# Designing a minibinder against an ArpU family regulator

The target is an ArpU family phage transcriptional regulator from Lactobacillus.

Target sequence: MKEETRDVNLFLKKDFWHYLNLGGINYNQLSSPQLTFTPNTHSYTNGTEKRLIDDMSEAERSTYIATTIIIAFKDCTDIEGRRHKSILEDYYIKELTNQAVAIRYNLSDWQYKKAKRNALIEFAERFNFWRLKRDCPELPVLTYAETKRKPNNK

Starting binder: MSEEERVDEFEREFRAAMERYAAAAPSGEAAERLRERALRAFPKMELIYLLHGEPPEEMFARFLPQ

All structures and binding effects here are computed rather than measured.

## Step 1

With isoleucine in place of Glu3 and glutamine in place of Arg37, the binder's predicted hold on the target is about unchanged. Position 3, in helix 1, stays against target Asp75 and trades Lys74 for Trp130. Position 37, in helix 2, has no steady contact either way. The starting design remains the baseline.

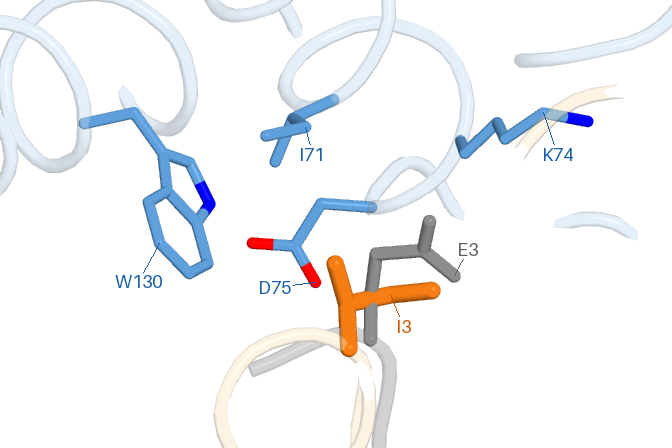
Isoleucine (new, orange) in place of Glu3 (old, gray), with target Lys74, Asp75 and Trp130 in blue. These views use one predicted model apiece and draw its polar contacts as dashes; the discussion ignores those that don't recur across predictions.

## Step 2

Putting lysine in place of Arg37 and alanine in place of Lys44 is predicted to disfavor binding. Arg37 has no steady partner, but Lys44 lies against target Phe37 and Thr63. Alanine probably leaves that space underfilled, though the variant cannot be placed reliably.

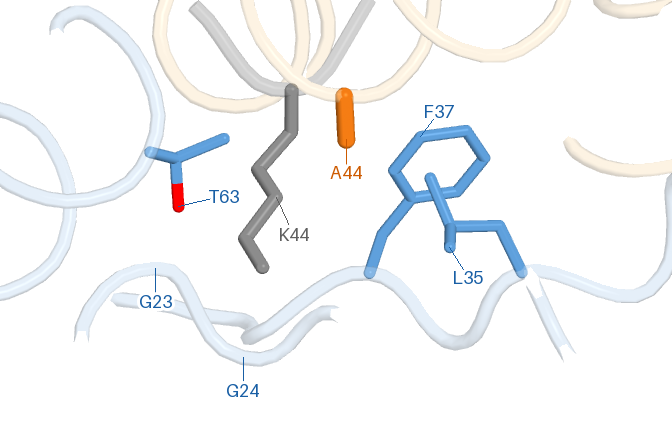
Alanine in place of Lys44, with target Phe37 and Thr63.

## Step 3

Next come histidine in place of Tyr21 and tyrosine in place of Lys44. The predicted call is enhanced binding. Position 21, in helix 1, makes no steady contact. The new Tyr44 keeps target Phe37 and Thr63, adds Ile25 and hydrogen bonds to Thr63, while binder Leu47 and Leu50 gain contacts. A ring tipped with a hydroxyl plausibly suits this partly polar patch, although neither swap is tested alone. Both enter the baseline.

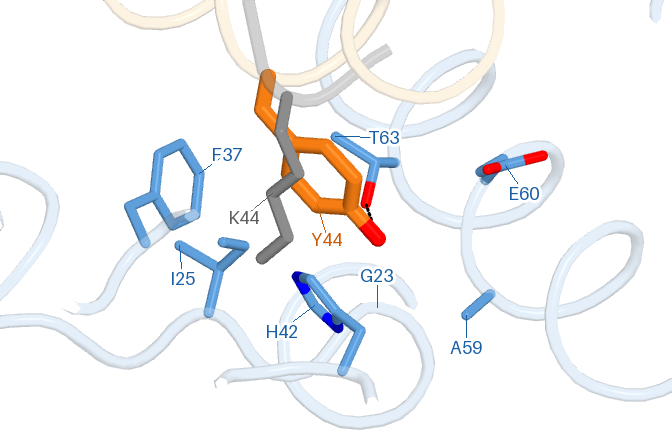
Tyrosine in place of Lys44, with target Ile25, Phe37 and Thr63.

## Step 4

With aspartate in place of Phe63, the variant's modelled grip is looser than before. The helix 3 ring rests on target Phe37, whereas aspartate finds no steady partner and the pose shifts. A small charged group seems a poor substitute for aromatic packing.

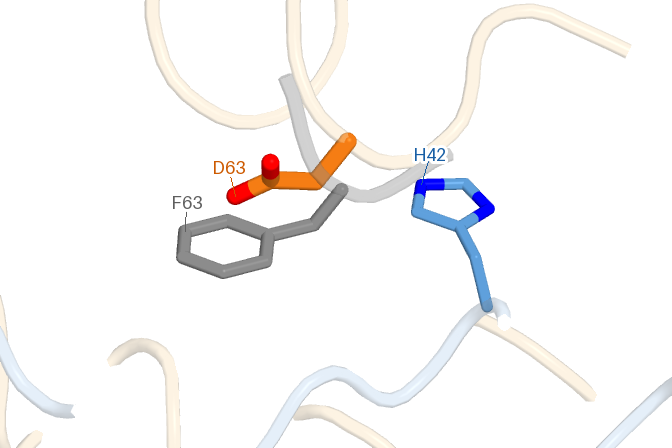
Aspartate in place of Phe63, with target His42 and the old binder laid onto the new pose.

## Step 5

The complex bearing alanine in place of binder Tyr44 is predicted to be looser than the baseline. Alanine keeps target Phe37 but loses Ile25 and Thr63, hydrogen bond included, and the binder shifts. This single swap shows that the tyrosine side chain matters, probably for its reach and its hydroxyl.

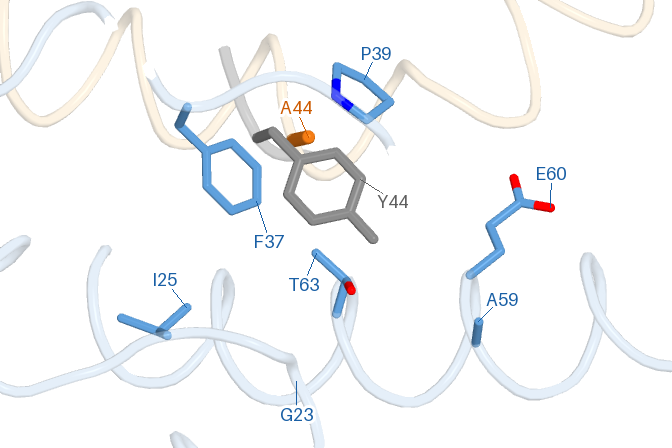
Alanine in place of binder Tyr44, with target Ile25, Phe37 and Thr63.

## Step 6

With lysine in place of Arg40 and serine in place of Glu46, the computed hold loosens sharply. In the baseline, these helix 2 residues form salt bridges with target Glu60 and Arg134, respectively. Serine drops the negative charge, and lysine lacks arginine's broad hydrogen-bonding head. Either could be costly, but no dependable pose emerges.

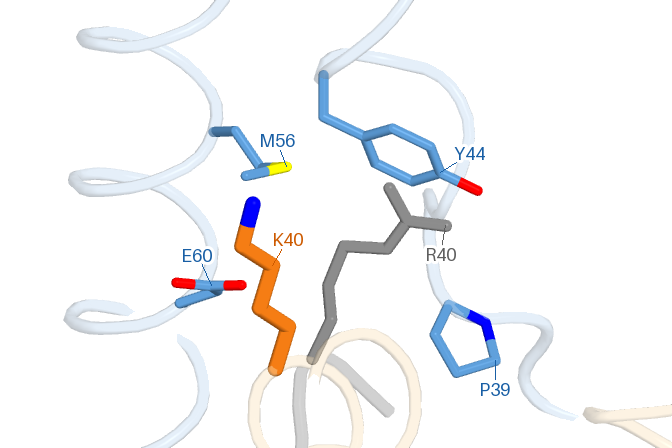
Lysine in place of Arg40, with target Met56 and Glu60.

## Step 7

Introducing lysine in place of Glu3 and glutamate in place of Leu51 strongly disfavors predicted binding. Glu3 sits against target Lys74 and Asp75, and Leu51, in helix 2, against target Leu30. The new geometry is uncertain, but lysine may repel Lys74, and glutamate may spoil a hydrophobic contact.

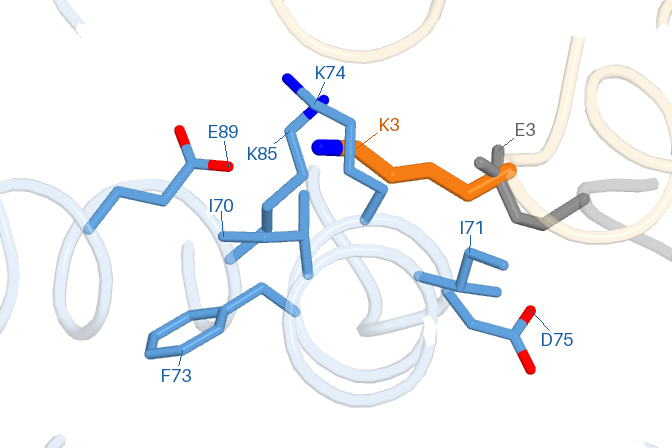
Lysine in place of Glu3, laid onto the earlier pose beside target Lys74 and Asp75.

## Step 8

Consider leucine in place of Glu46 and phenylalanine in place of Leu47. The prediction is much weaker binding, without a trustworthy pose. Leucine cannot keep the salt bridge to target Arg134. Leu47 fits among target Ile25, Leu30, Thr67 and Ile70, where a ring may be too bulky. The two effects cannot be separated.

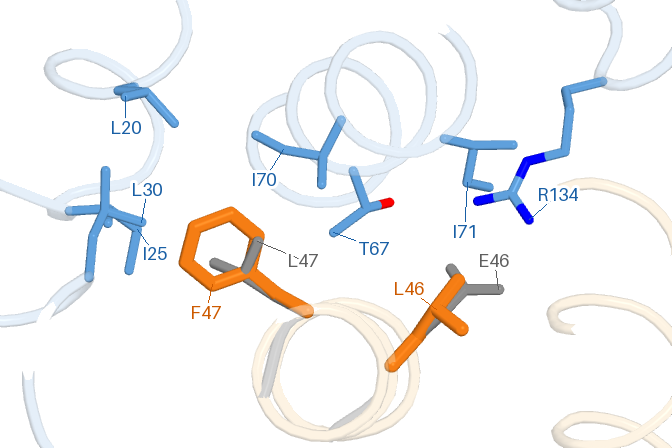
Leucine in place of Glu46 and phenylalanine in place of Leu47, laid onto the earlier pose with target Ile25, Ile70 and Arg134.

## Step 9

The variant with tryptophan in place of Arg40 and threonine in place of His52 has a looser predicted grip. Its placement is unresolved, but tryptophan cannot form a salt bridge with target Glu60. Threonine may also be too short to copy the hydrogen bond from His52, in helix 2, to the backbone of target Leu30.

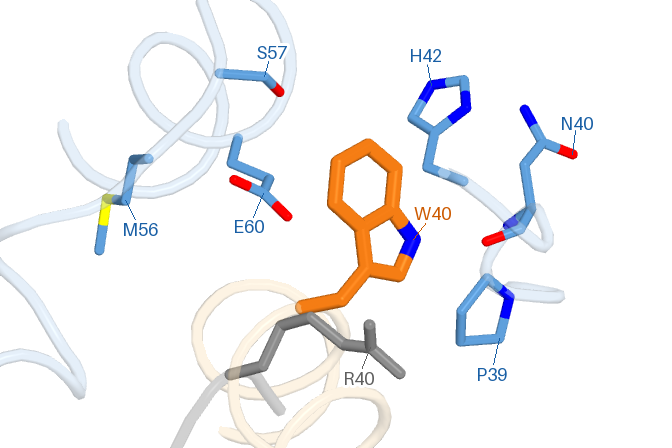
Tryptophan in place of Arg40, with target Met56 and Glu60.

## Step 10

The complex with lysine in place of Pro43 and serine in place of His52 is expected to be far looser. Pro43 nestles against target Glu60, Thr63 and Tyr64, where a long lysine may not fit, and serine may fall short of the target backbone at Leu30. Without a reliable pose, both remain inferences.

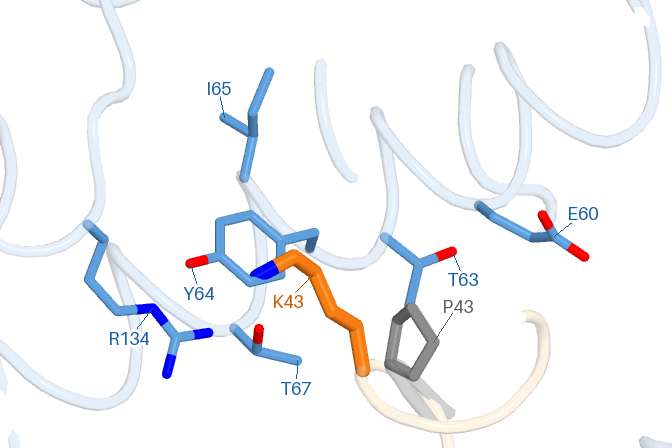
Lysine in place of Pro43, laid onto the earlier pose with target Glu60, Thr63 and Tyr64.

## Step 11

With leucine in place of Val7 and glutamine in place of Asp8, the modelled hold loosens greatly, and the binder's position becomes uncertain. In helix 1, Val7 meets target Ile71 and Trp130, while Asp8 only grazes target Lys133. Crowding by leucine and loss of a weak charge attraction are both possible.

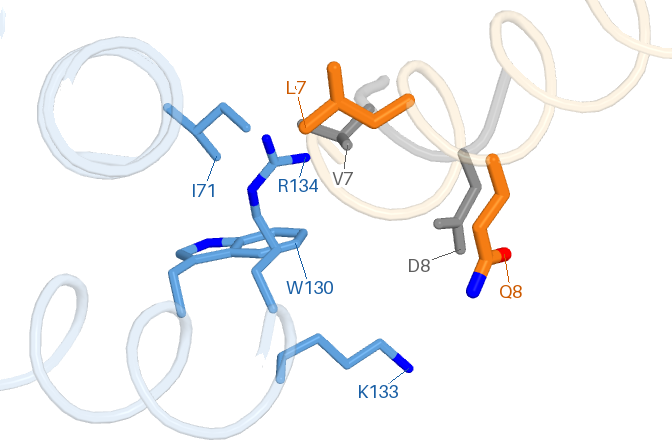
Leucine in place of Val7 and glutamine in place of Asp8, with target Ile71, Trp130 and Lys133.

## Step 12

Having aspartate in place of Arg40 and lysine in place of Arg62 heavily disfavors computed binding. No convincing pose results, but aspartate would face target Glu60 with a like charge instead of a salt bridge. Arg62, in helix 3, only brushes the target loop from Pro33 to Leu35, so repulsion seems the likelier cause.

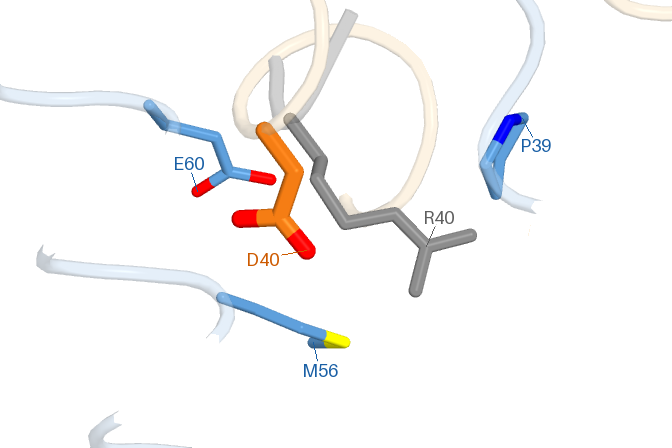
Aspartate in place of Arg40, laid onto the earlier pose with target Met56 and Glu60.

## Step 13

Now take alanine in place of Met18 and leucine in place of Tyr44 in the binder. The predicted call is reduced binding, with the pose in doubt. Leucine is hydrophobic but has no hydroxyl for target Thr63. Met18, in helix 1, lacks steady target contacts, so any effect there is probably indirect.

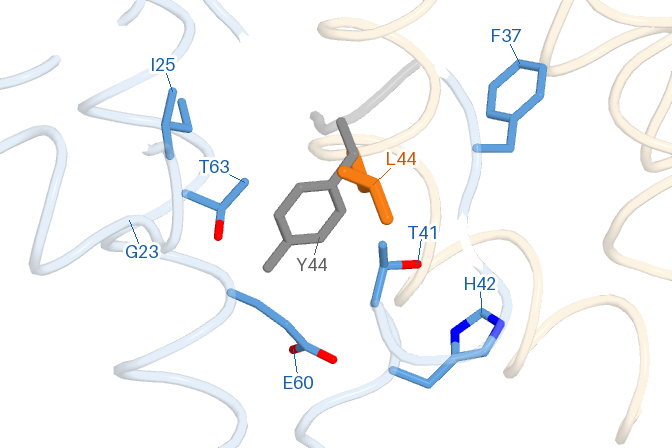
Leucine in place of binder Tyr44, with target Ile25, Phe37 and Thr63.

## Step 14

With serine in place of Ala38 and alanine in place of Tyr44, the binder's expected grip is looser. Position 38 has no steady contact before or after. Ala44 again keeps only target Phe37 and the pose moves, so losing tyrosine could explain the result, as in step 5.

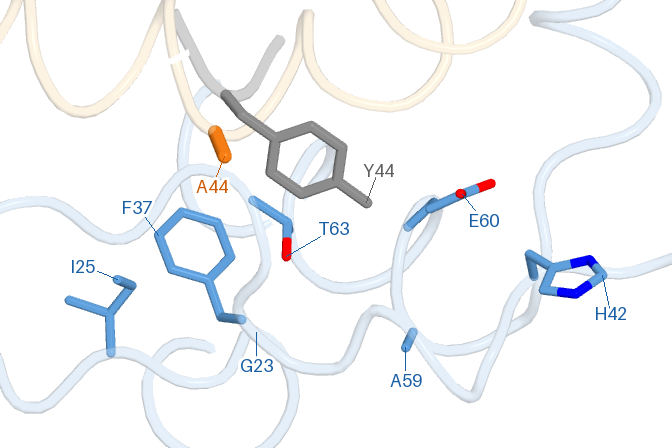
Alanine in place of binder Tyr44, with target Ile25, Phe37 and Thr63.

## Step 15

The complex bearing only isoleucine in place of Glu3 is predicted to be far tighter than the baseline. Ile3 keeps target Lys74 and Asp75 and adds Trp130. It probably helps by covering that ring and removing a negative charge beside Asp75. The neutral result in step 1 could reflect either the accompanying Gln37 or the older baseline. Ile3 is carried forward.

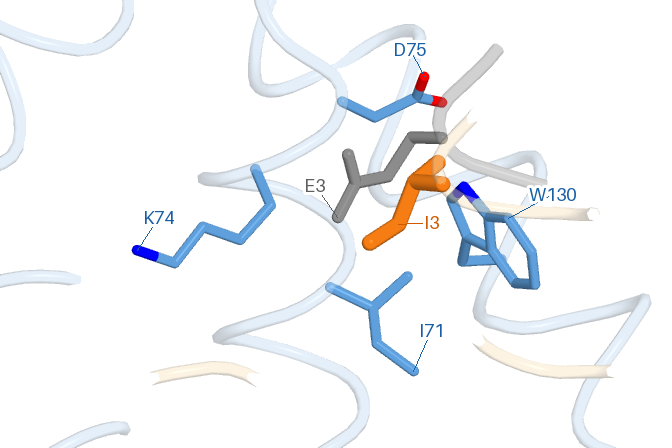
Isoleucine in place of Glu3, with target Lys74, Asp75 and Trp130.

## Step 16

With valine in place of Ile3 and leucine in place of Phe63, the predicted hold loosens. Valine retains isoleucine's partners and adds target Ile71. Phe63 rests on target Thr36 and Phe37, whereas leucine merely skims Leu35 and Phe37. The contacts point to the lost ring, though valine may contribute.

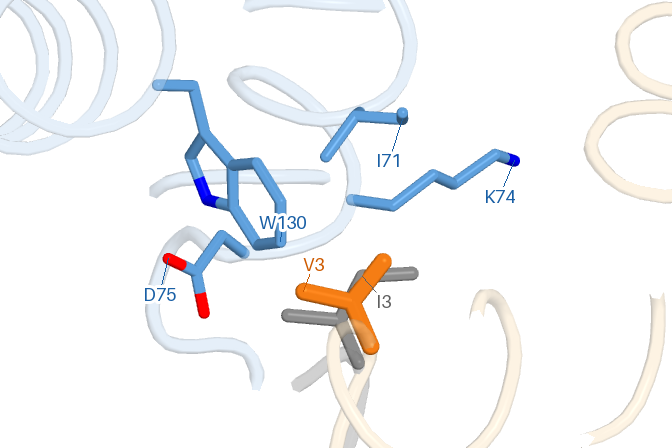
Valine in place of Ile3, with target Ile71, Lys74, Asp75 and Trp130.

## Step 17

Putting tyrosine in place of Phe42 and phenylalanine in place of Ile48, both in helix 2, favors predicted binding. Position 42 makes no steady contact, while position 48 moves from target Leu35 and Phe37 to Gln29. Binder His52 gains a hydrogen bond to the backbone of that glutamine. The larger ring may seat the helix better, but neither swap can take sole credit. Both join the baseline.

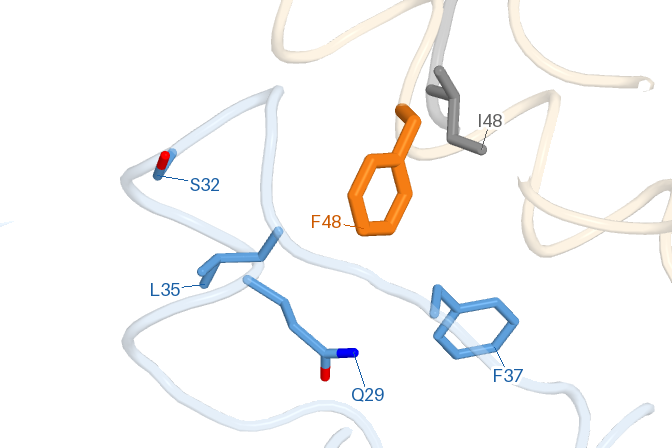
Phenylalanine in place of Ile48, with target Gln29, Leu35 and Phe37.

## What this target wants

The best design comes from step 17. It carries Ile3, His21, Tyr42, Tyr44 and Phe48, and is predicted to bind far better than the start.

Final binder: MSIEERVDEFEREFRAAMERHAAAAPSGEAAERLRERALRAYPYMELFYLLHGEPPEEMFARFLPQ

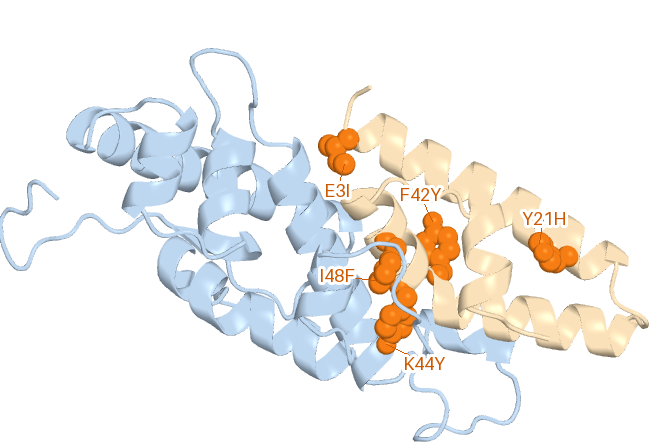
The final complex, with the target pale blue, the binder pale orange and the changed side chains as orange spheres.

The predictions favor isoleucine at binder position 3, against target Trp130; tyrosine at 44, packing and hydrogen bonding around target Ile25, Phe37 and Thr63; and phenylalanine at 63, against target Phe37. Single swaps support all three.

Paired swaps suggest, less firmly, keeping binder Arg40 and Glu46 for salt bridges, Val7, Pro43, Leu47 and Leu51 for close nonpolar packing, and His52 for a hydrogen bond to the target backbone. Phe48 is favored together with Tyr42. The predictions argue against trimming the rings at 44 and 63, disturbing the salt bridges, putting charge into hydrophobic contacts, or enlarging positions 7, 43 and 47.